The target is an HTH arsR-type domain-containing protein from bacteria: MRPLIHPAIDDVRPEAILHALSDPARAAIFARIMRAGCVEACSALAAVGDRVIPKSSLSNHFKILREAGLIRSERAGVEVRNHSRWDEIEARFPGLLPGIINAYAATPAGNADGIAALDDD

The starting binder is a 126-residue nanobody: DVQLVESGGGLVQAGGSLRVSCAASGRTSSIYVSGWFRQAPGKEREFVAAIIYSGDSTYYADSVKGRFTISRDSAKNTVYLQMNSLKPEDTAVYYCAADAVLLNGDPSDPSEYQYWGQGTQVTVSS

Here is the predicted structure of the unmutated complex.
Amino acid sequence: MRPLIHPAIDDVRPEAILHALSDPARAAIFARIMRAGCVEACSALAAVGDRVIPKSSLSNHFKILREAGLIRSERAGVEVRNHSRWDEIEARFPGLLPGIINAYAATPAGNADGIAALDDD
Amino acid sequence: DVQLVESGGGLVQAGGSLRVSCAASGRTSSIYVSGWFRQAPGKEREFVAAIIYSGDSTYYADSVKGRFTISRDSAKNTVYLQMNSLKPEDTAVYYCAADAVLLNGDPSDPSEYQYWGQGTQVTVSS
């Protein structure tokens, strides 16, 4: 079992944050982790919007968020818990995260996650 | 954490104007969305207006469009609601709400907001 890799806060890159949050579903997942403070990987996030996200997609979303420095993942027995690094990122890049997340809320469709507007074919 | 305090409520004649304010203190650097809601006696709390701080995007309930304007002063950590052409139907307690983000992208949903003020009474006489 490999250790989960997290960048130090000083190594977090703005381009990695932008890439990680370029997917509306992944941005919604991150915002839910931030609001809750900590979530289990599978159970709290499987039904983002009106659609169920496949478990393989959830694992990849968490990997991208973790490697970008947006979350810290830790194993607690058989579960993985994901903690938001919002406060660390906000201190380093003031306004960046809320600017991105709330821009999705400002779209004319009024649906922040885009998953509900798309067939998952 | 974050405290919100409304002020500026009062009694005003129909057709008049009033400005209510919402001053934030505490961890104000985590506020990027603010809204105004109101509740008349015996009625459900209803959405009035919201502002998202990036780009100052504004949203209004249909019943107040063209009459009310939401704005903010970032230097004072204060959000304003300018209420013009007031009607007796605008009589309510006005609540300020705030959060860092809109989780579901719906500024009109009170469940989107984590922080709430205690309210200020606005009474419009005919």

The site combines the target's helical residues around A31–R35, W86–E90 and P98–A103 with neighboring loops, including A105–A109. It offers nonpolar surface, charges of both signs and accessible backbone groups. Structures and effects on binding are all computed rather than measured, with outcomes judged by an interface score. Numbering is sequential along each chain and follows no antibody scheme.

## Round 1: Y32L and L103V

With Y32L in CDR1 and L103V in CDR3, the nanobody is inferior by the score to the start, which remains the running best. Both side chains shrink, but neither design can be placed reliably on the target, so contacts cannot explain the result.

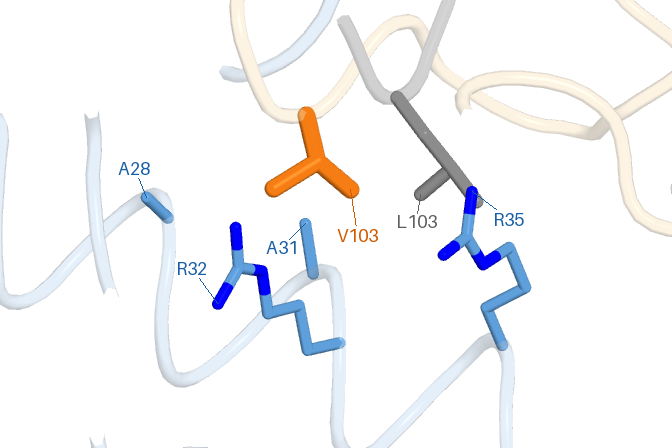
L103V is shown near target A28, A31, R32 and R35, with the old side chain gray, the new one orange and target residues blue. Each close-up shows one of several predicted models, with close polar atoms joined by dashes; the text follows the consensus of the predictions, so the two can differ.

## Round 2: S30R

The CDR1 mutation S30R is superior by the score and is carried forward. The nanobody now adopts a defined pose, in which R30 forms a salt bridge with target D87. A long, positive side chain can reach a carboxylate that serine may not, and this pairing plausibly helps locate the loop.

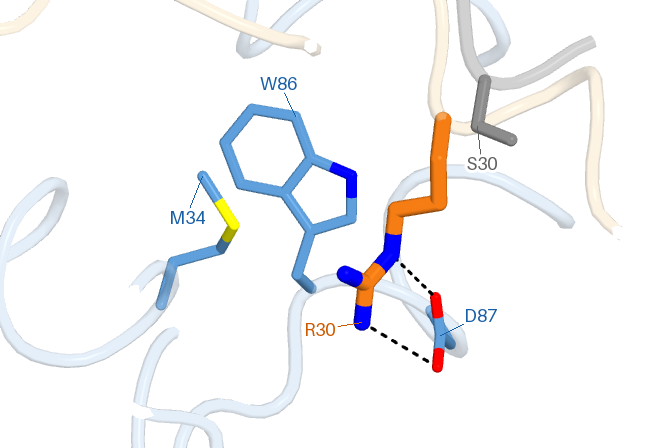
S30R is shown with target M34, W86 and D87.

## Round 3: R27K

R27K, also in CDR1, leaves the score about level and is not kept. Binder R27 makes a second salt bridge to target D87, whereas lysine finds no lasting partner despite having the same charge. This second bridge therefore appears dispensable.

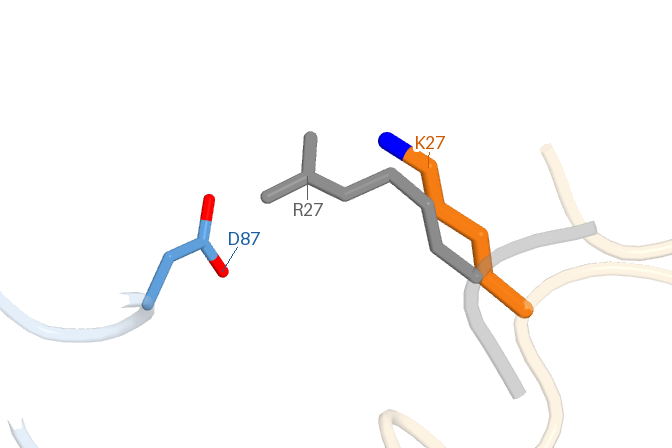
R27K is shown with target D87.

## Round 4: S54I and S57R

Together, S54I and S57R in CDR2 give a design that is superior by the score and becomes the running best. Neither serine holds a steady contact. I54 now rests against target G95, P98 and G99, a surface with little side-chain polarity that suits a hydrocarbon, while R57 hydrogen-bonds to the backbone of target N102.

The pose also shifts. Binder Y59 and G105 gain hydrogen bonds to the backbone of target A106, Y59 meets target P108, and binder Y32 loses its bond to the backbone of target G95. The gain cannot be assigned to either mutation alone.

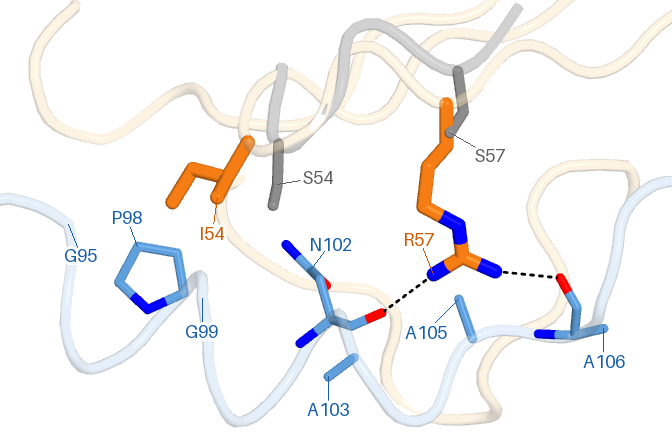
S54I and S57R are shown with target residues including G95, P98, G99 and N102.

## Round 5: G105Q

By the score, G105Q in CDR3 is comparable to the running best, so glycine stays. Its backbone hydrogen bond with target A106 gives way to a bond to the backbone of target A105 and packing against target Y104 and A105. The exchange seems roughly even.

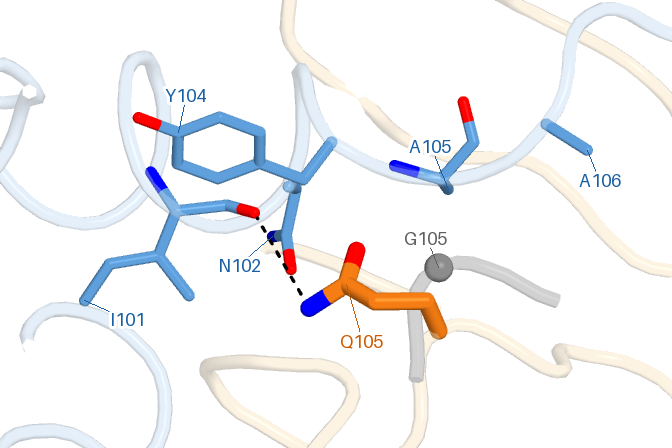
G105Q is shown with target I101, N102 and Y104–A106.

## Round 6: Y59W

Y59W in CDR2 makes no appreciable difference to the score and is set aside. Like tyrosine, tryptophan lies against target P108 and hydrogen-bonds to the backbone of target A106, and it also reaches target A105. Both residues combine an aromatic face with a donor group, which may be all this position needs.

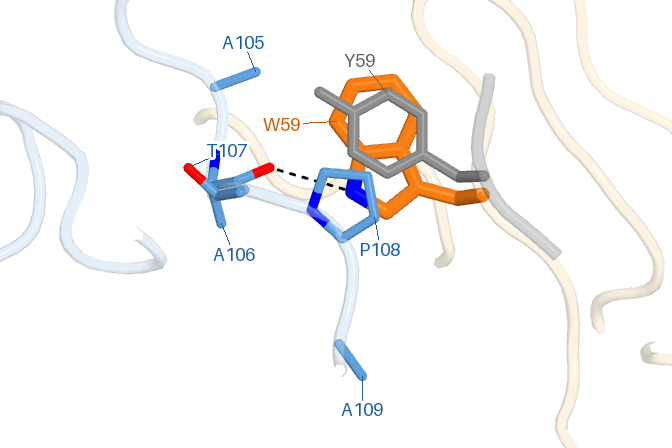
Y59W is shown with target A105–A109.

## Round 7: R30I and V33I

The CDR1 pair R30I and V33I is inferior by the score and is dropped. I30 cannot form a salt bridge and only grazes target W86 and D87, while binder position 33 remains at the fringe of target N102. Elsewhere, binder I52, I54 and Y59 lose interactions with target N102, G99 and A106 respectively, although binder Y32 regains its bond to target G95. The missing charge pair is the likeliest cause, consistent with round 2, but V33I may contribute.

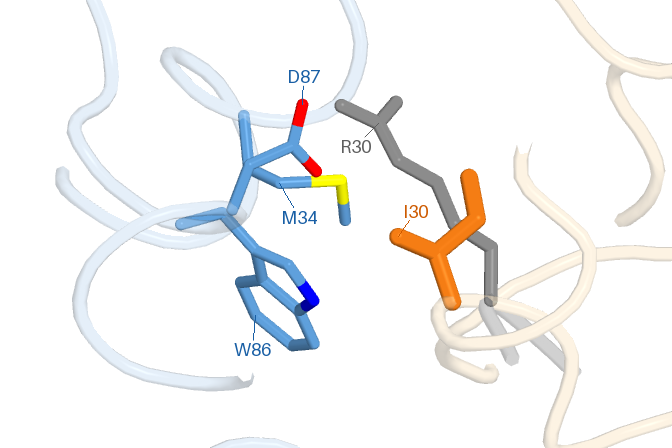
R30I is shown with target M34, W86 and D87.

## Round 8: V33K and L103P

Combining V33K in CDR1 with L103P in CDR3 proves far inferior by the score, and neither is kept. In the running best, L103 lies against target A31, R32 and R35, and V33 scarcely reaches target N102. The variant has no dependable pose at all. Proline may distort CDR3, and lysine may bring length and charge into a cramped space, but the two effects cannot be separated.

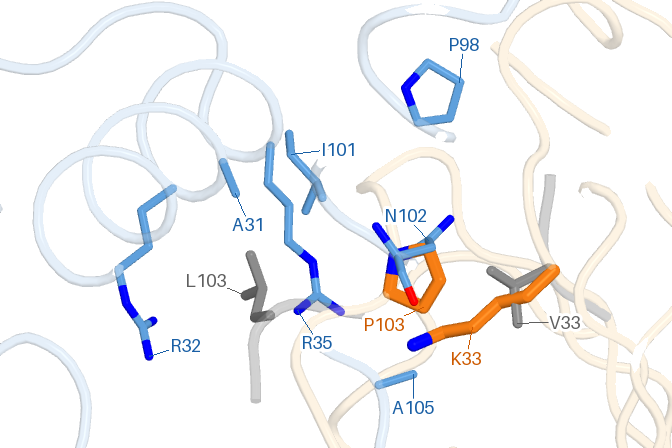
L103P and V33K, laid onto the earlier design's pose, are shown with target residues including A31, R32, R35 and N102.

## Round 9: A100S and G105V

A100S and G105V, both in CDR3, yield a variant far inferior by the score, so the running best stands. S100 preserves alanine's packing on target W86 and its backbone bond to target N102, and adds contact with target M34. V105 touches target A105 but lacks glycine's bond to A106, and binder Y59 loses its hold on target A106 and P108.

A hydroxyl may be costly in the nonpolar surroundings of position 100. Since glutamine is tolerated at 105, any harm from valine would more likely reflect its branching near the backbone than its size.

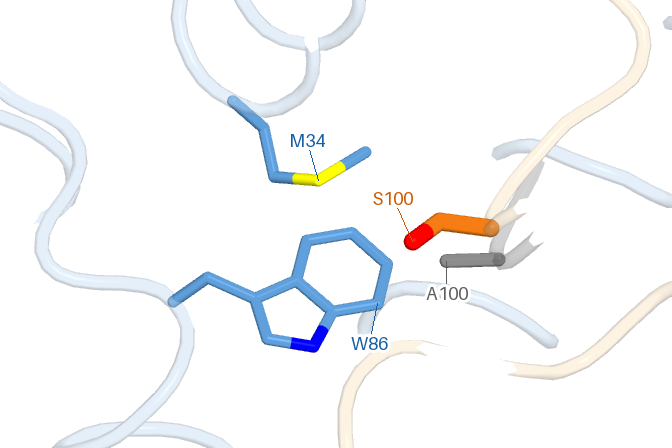
A100S is shown with target M34 and W86.

## Round 10: I54S and A100F

The CDR2 reversion I54S, paired with A100F in CDR3, is far inferior by the score and is discarded. Serine gives up the packing on target G95, P98 and G99. F100 keeps the backbone bond to target N102 but lies against M34 instead of W86. The pose moves: binder Y32 leaves target E90 and G95 for N102, and binder D99 gains packing on target R35. Lost nonpolar contact and crowding by the phenyl ring are both plausible causes.

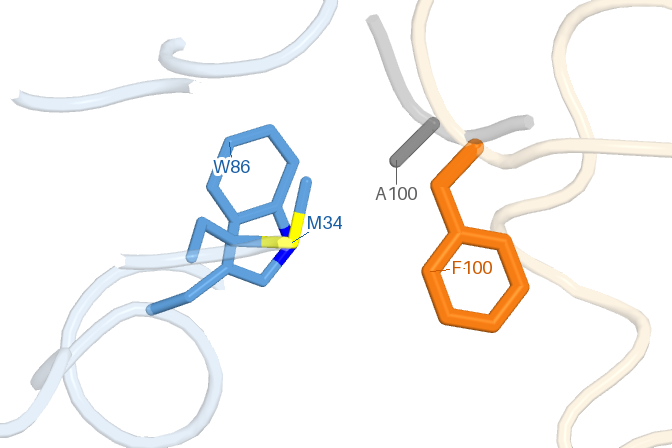
A100F is shown with target M34 and W86.

## Round 11: D99V and L103Y

With D99V and L103Y in CDR3, the design is superior by the score and takes over as the running best. V99 replaces a salt bridge to target R35 with packing against it, a reminder that arginine has a hydrocarbon stem as well as a charge. Y103 covers target A31, R32 and R35, as leucine does. Binder R30, Y32 and V101 also gain packing on target M34, W86 and A31 respectively. A closer overall fit may outweigh the lost bridge, though neither mutation is tested alone.

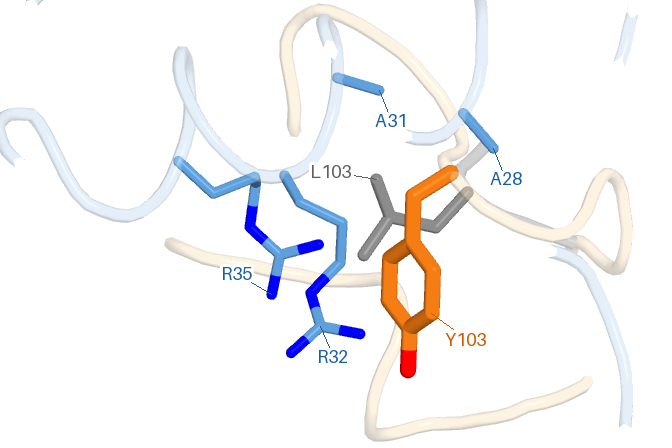
L103Y is shown with target A28, A31, R32 and R35.

## Round 12: S29T and T58R

S29T in CDR1 and T58R in CDR2 are jointly superior by the score, and both are retained. Where S29 only brushes target W86 and E90, T29 hydrogen-bonds through its backbone to W86, perhaps because threonine favors a suitable loop shape. Binder position 58 remains marginal to target P108. The new bond is the visible change, but an effect of the added charge cannot be excluded.

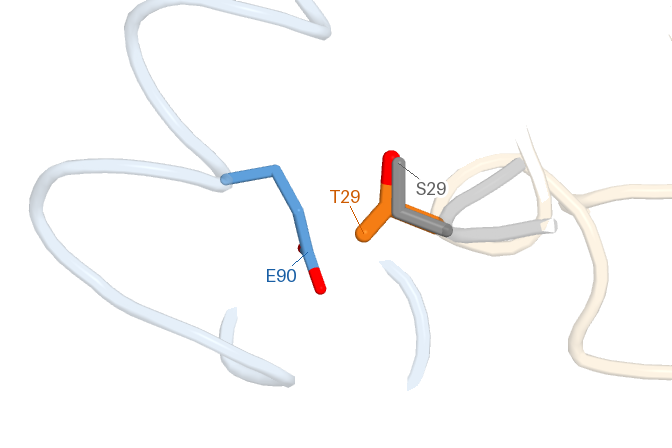
S29T is shown with target E90.

## Round 13: G105S and D106N

The score is essentially unchanged by G105S and D106N in CDR3, and they are not adopted. By now G105 only skims target A105 and A106, and serine rests against target Y104 instead. Neither aspartate nor asparagine at binder position 106 engages the target steadily, which suggests that this charge matters little.

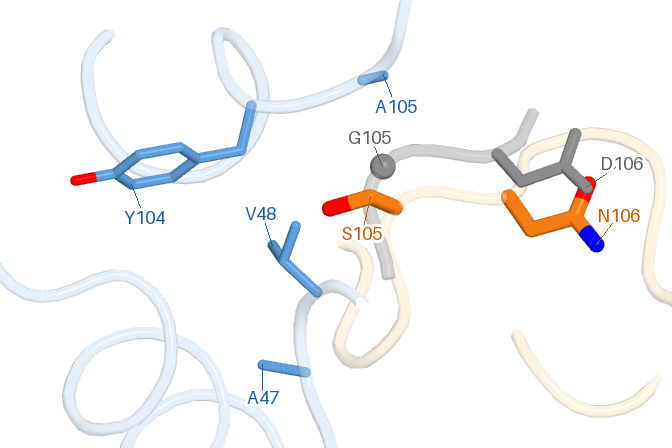
G105S and D106N are shown with target A47, V48, Y104 and A105.

## Round 14: R27V and R58Q

A variant with R27V in CDR1 and R58Q in CDR2 scores on a par with the running best and does not replace it. V27 forfeits the salt bridge to target D87, echoing round 3, and Q58 is as peripheral to target P108 as arginine is. Neither positive charge appears essential.

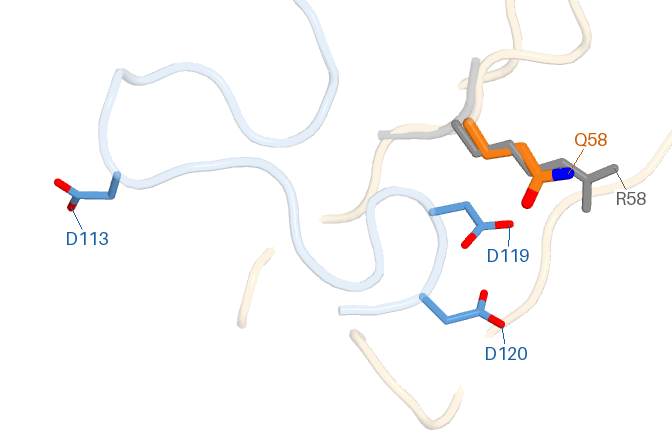
R58Q is shown with target D113, D119 and D120.

## Round 15: R57M and V101F

R57M in CDR2 with V101F in CDR3 is far inferior by the score and is rejected. R57 hydrogen-bonds to the backbone of target N102 and A105 and leans on P108, whereas methionine makes no stable contact. V101 nestles among target A31, W86, P98, I101 and N102; the larger phenylalanine reaches M34 and R35 but leaves P98 and N102.

As the pose shifts, binder Y32, I54 and Y59 lose interactions with target W86, G99 and A106 respectively, and new contacts with target E90, G95 and R35 do not compensate. Lost hydrogen-bond donors, excess bulk or both may be responsible.

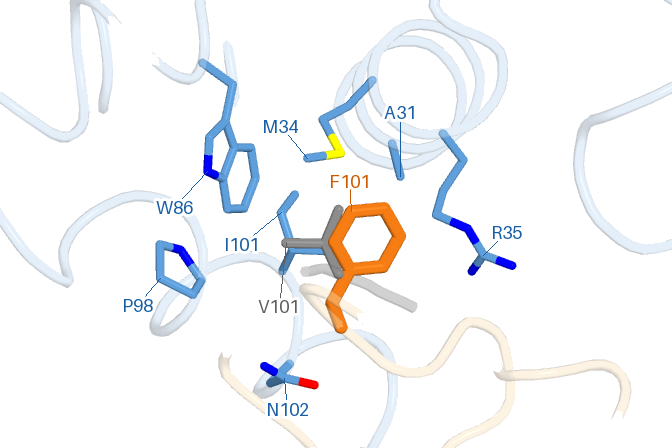
V101F is shown with target A31, M34, R35, W86, P98, I101 and N102.

## What the target wants from a binder

The overall best is the round 12 design, far superior to the start by the score and with a confidently predicted interface. It carries S29T, S30R, S54I, S57R, T58R, D99V and L103Y.

Its sequence is: DVQLVESGGGLVQAGGSLRVSCAASGRTTRIYVSGWFRQAPGKEREFVAAIIYIGDRRYYADSVKGRFTISRDSAKNTVYLQMNSLKPEDTAVYYCAAVAVLYNGDPSDPSEYQYWGQGTQVTVSS

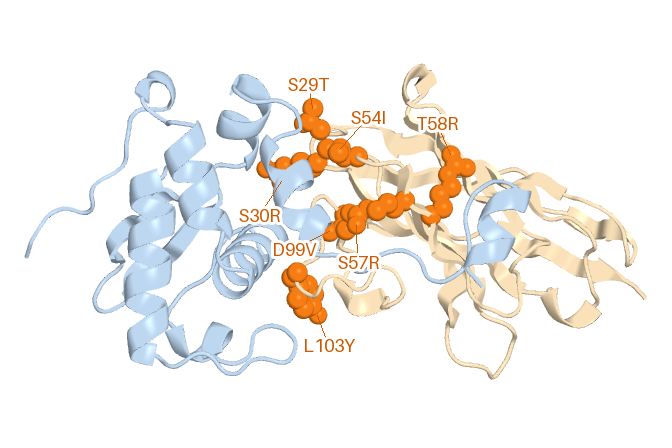
The final complex is shown with the target pale blue, the binder pale orange and side chains that differ from the start as orange spheres.

The predictions favor arginine at binder position 30, facing target D87, the only gain traced to a single mutation. Paired mutations support a nonpolar side chain at 54 against target G95, P98 and G99, and a long hydrogen-bond donor at 57 for the target backbone. They also support threonine at 29, with valine at 99 and tyrosine at 103 near the target's A31–R35 stretch, although of these last two only Y103 retains clear packing in the final model, on target R32.

Compact nonpolar residues appear preferable at binder positions 100 and 101, beside target W86 and N102, and either tyrosine or tryptophan serves at 59. The modelled interface is completed largely by binder Y32 against target W86, E90 and P98, and by hydrogen bonds from binder S111–Q114 to target R35.

Binder positions 27, 58 and 106 tolerate the replacements tried. With the caution that each was tested in a pair, the changes to avoid for predicted binding are removing arginine at 30 or 57, reverting 54 to serine, adding bulk at 100 or 101 or polarity at 100, and placing leucine at 32, lysine or isoleucine at 33, proline or valine at 103, or valine at 105.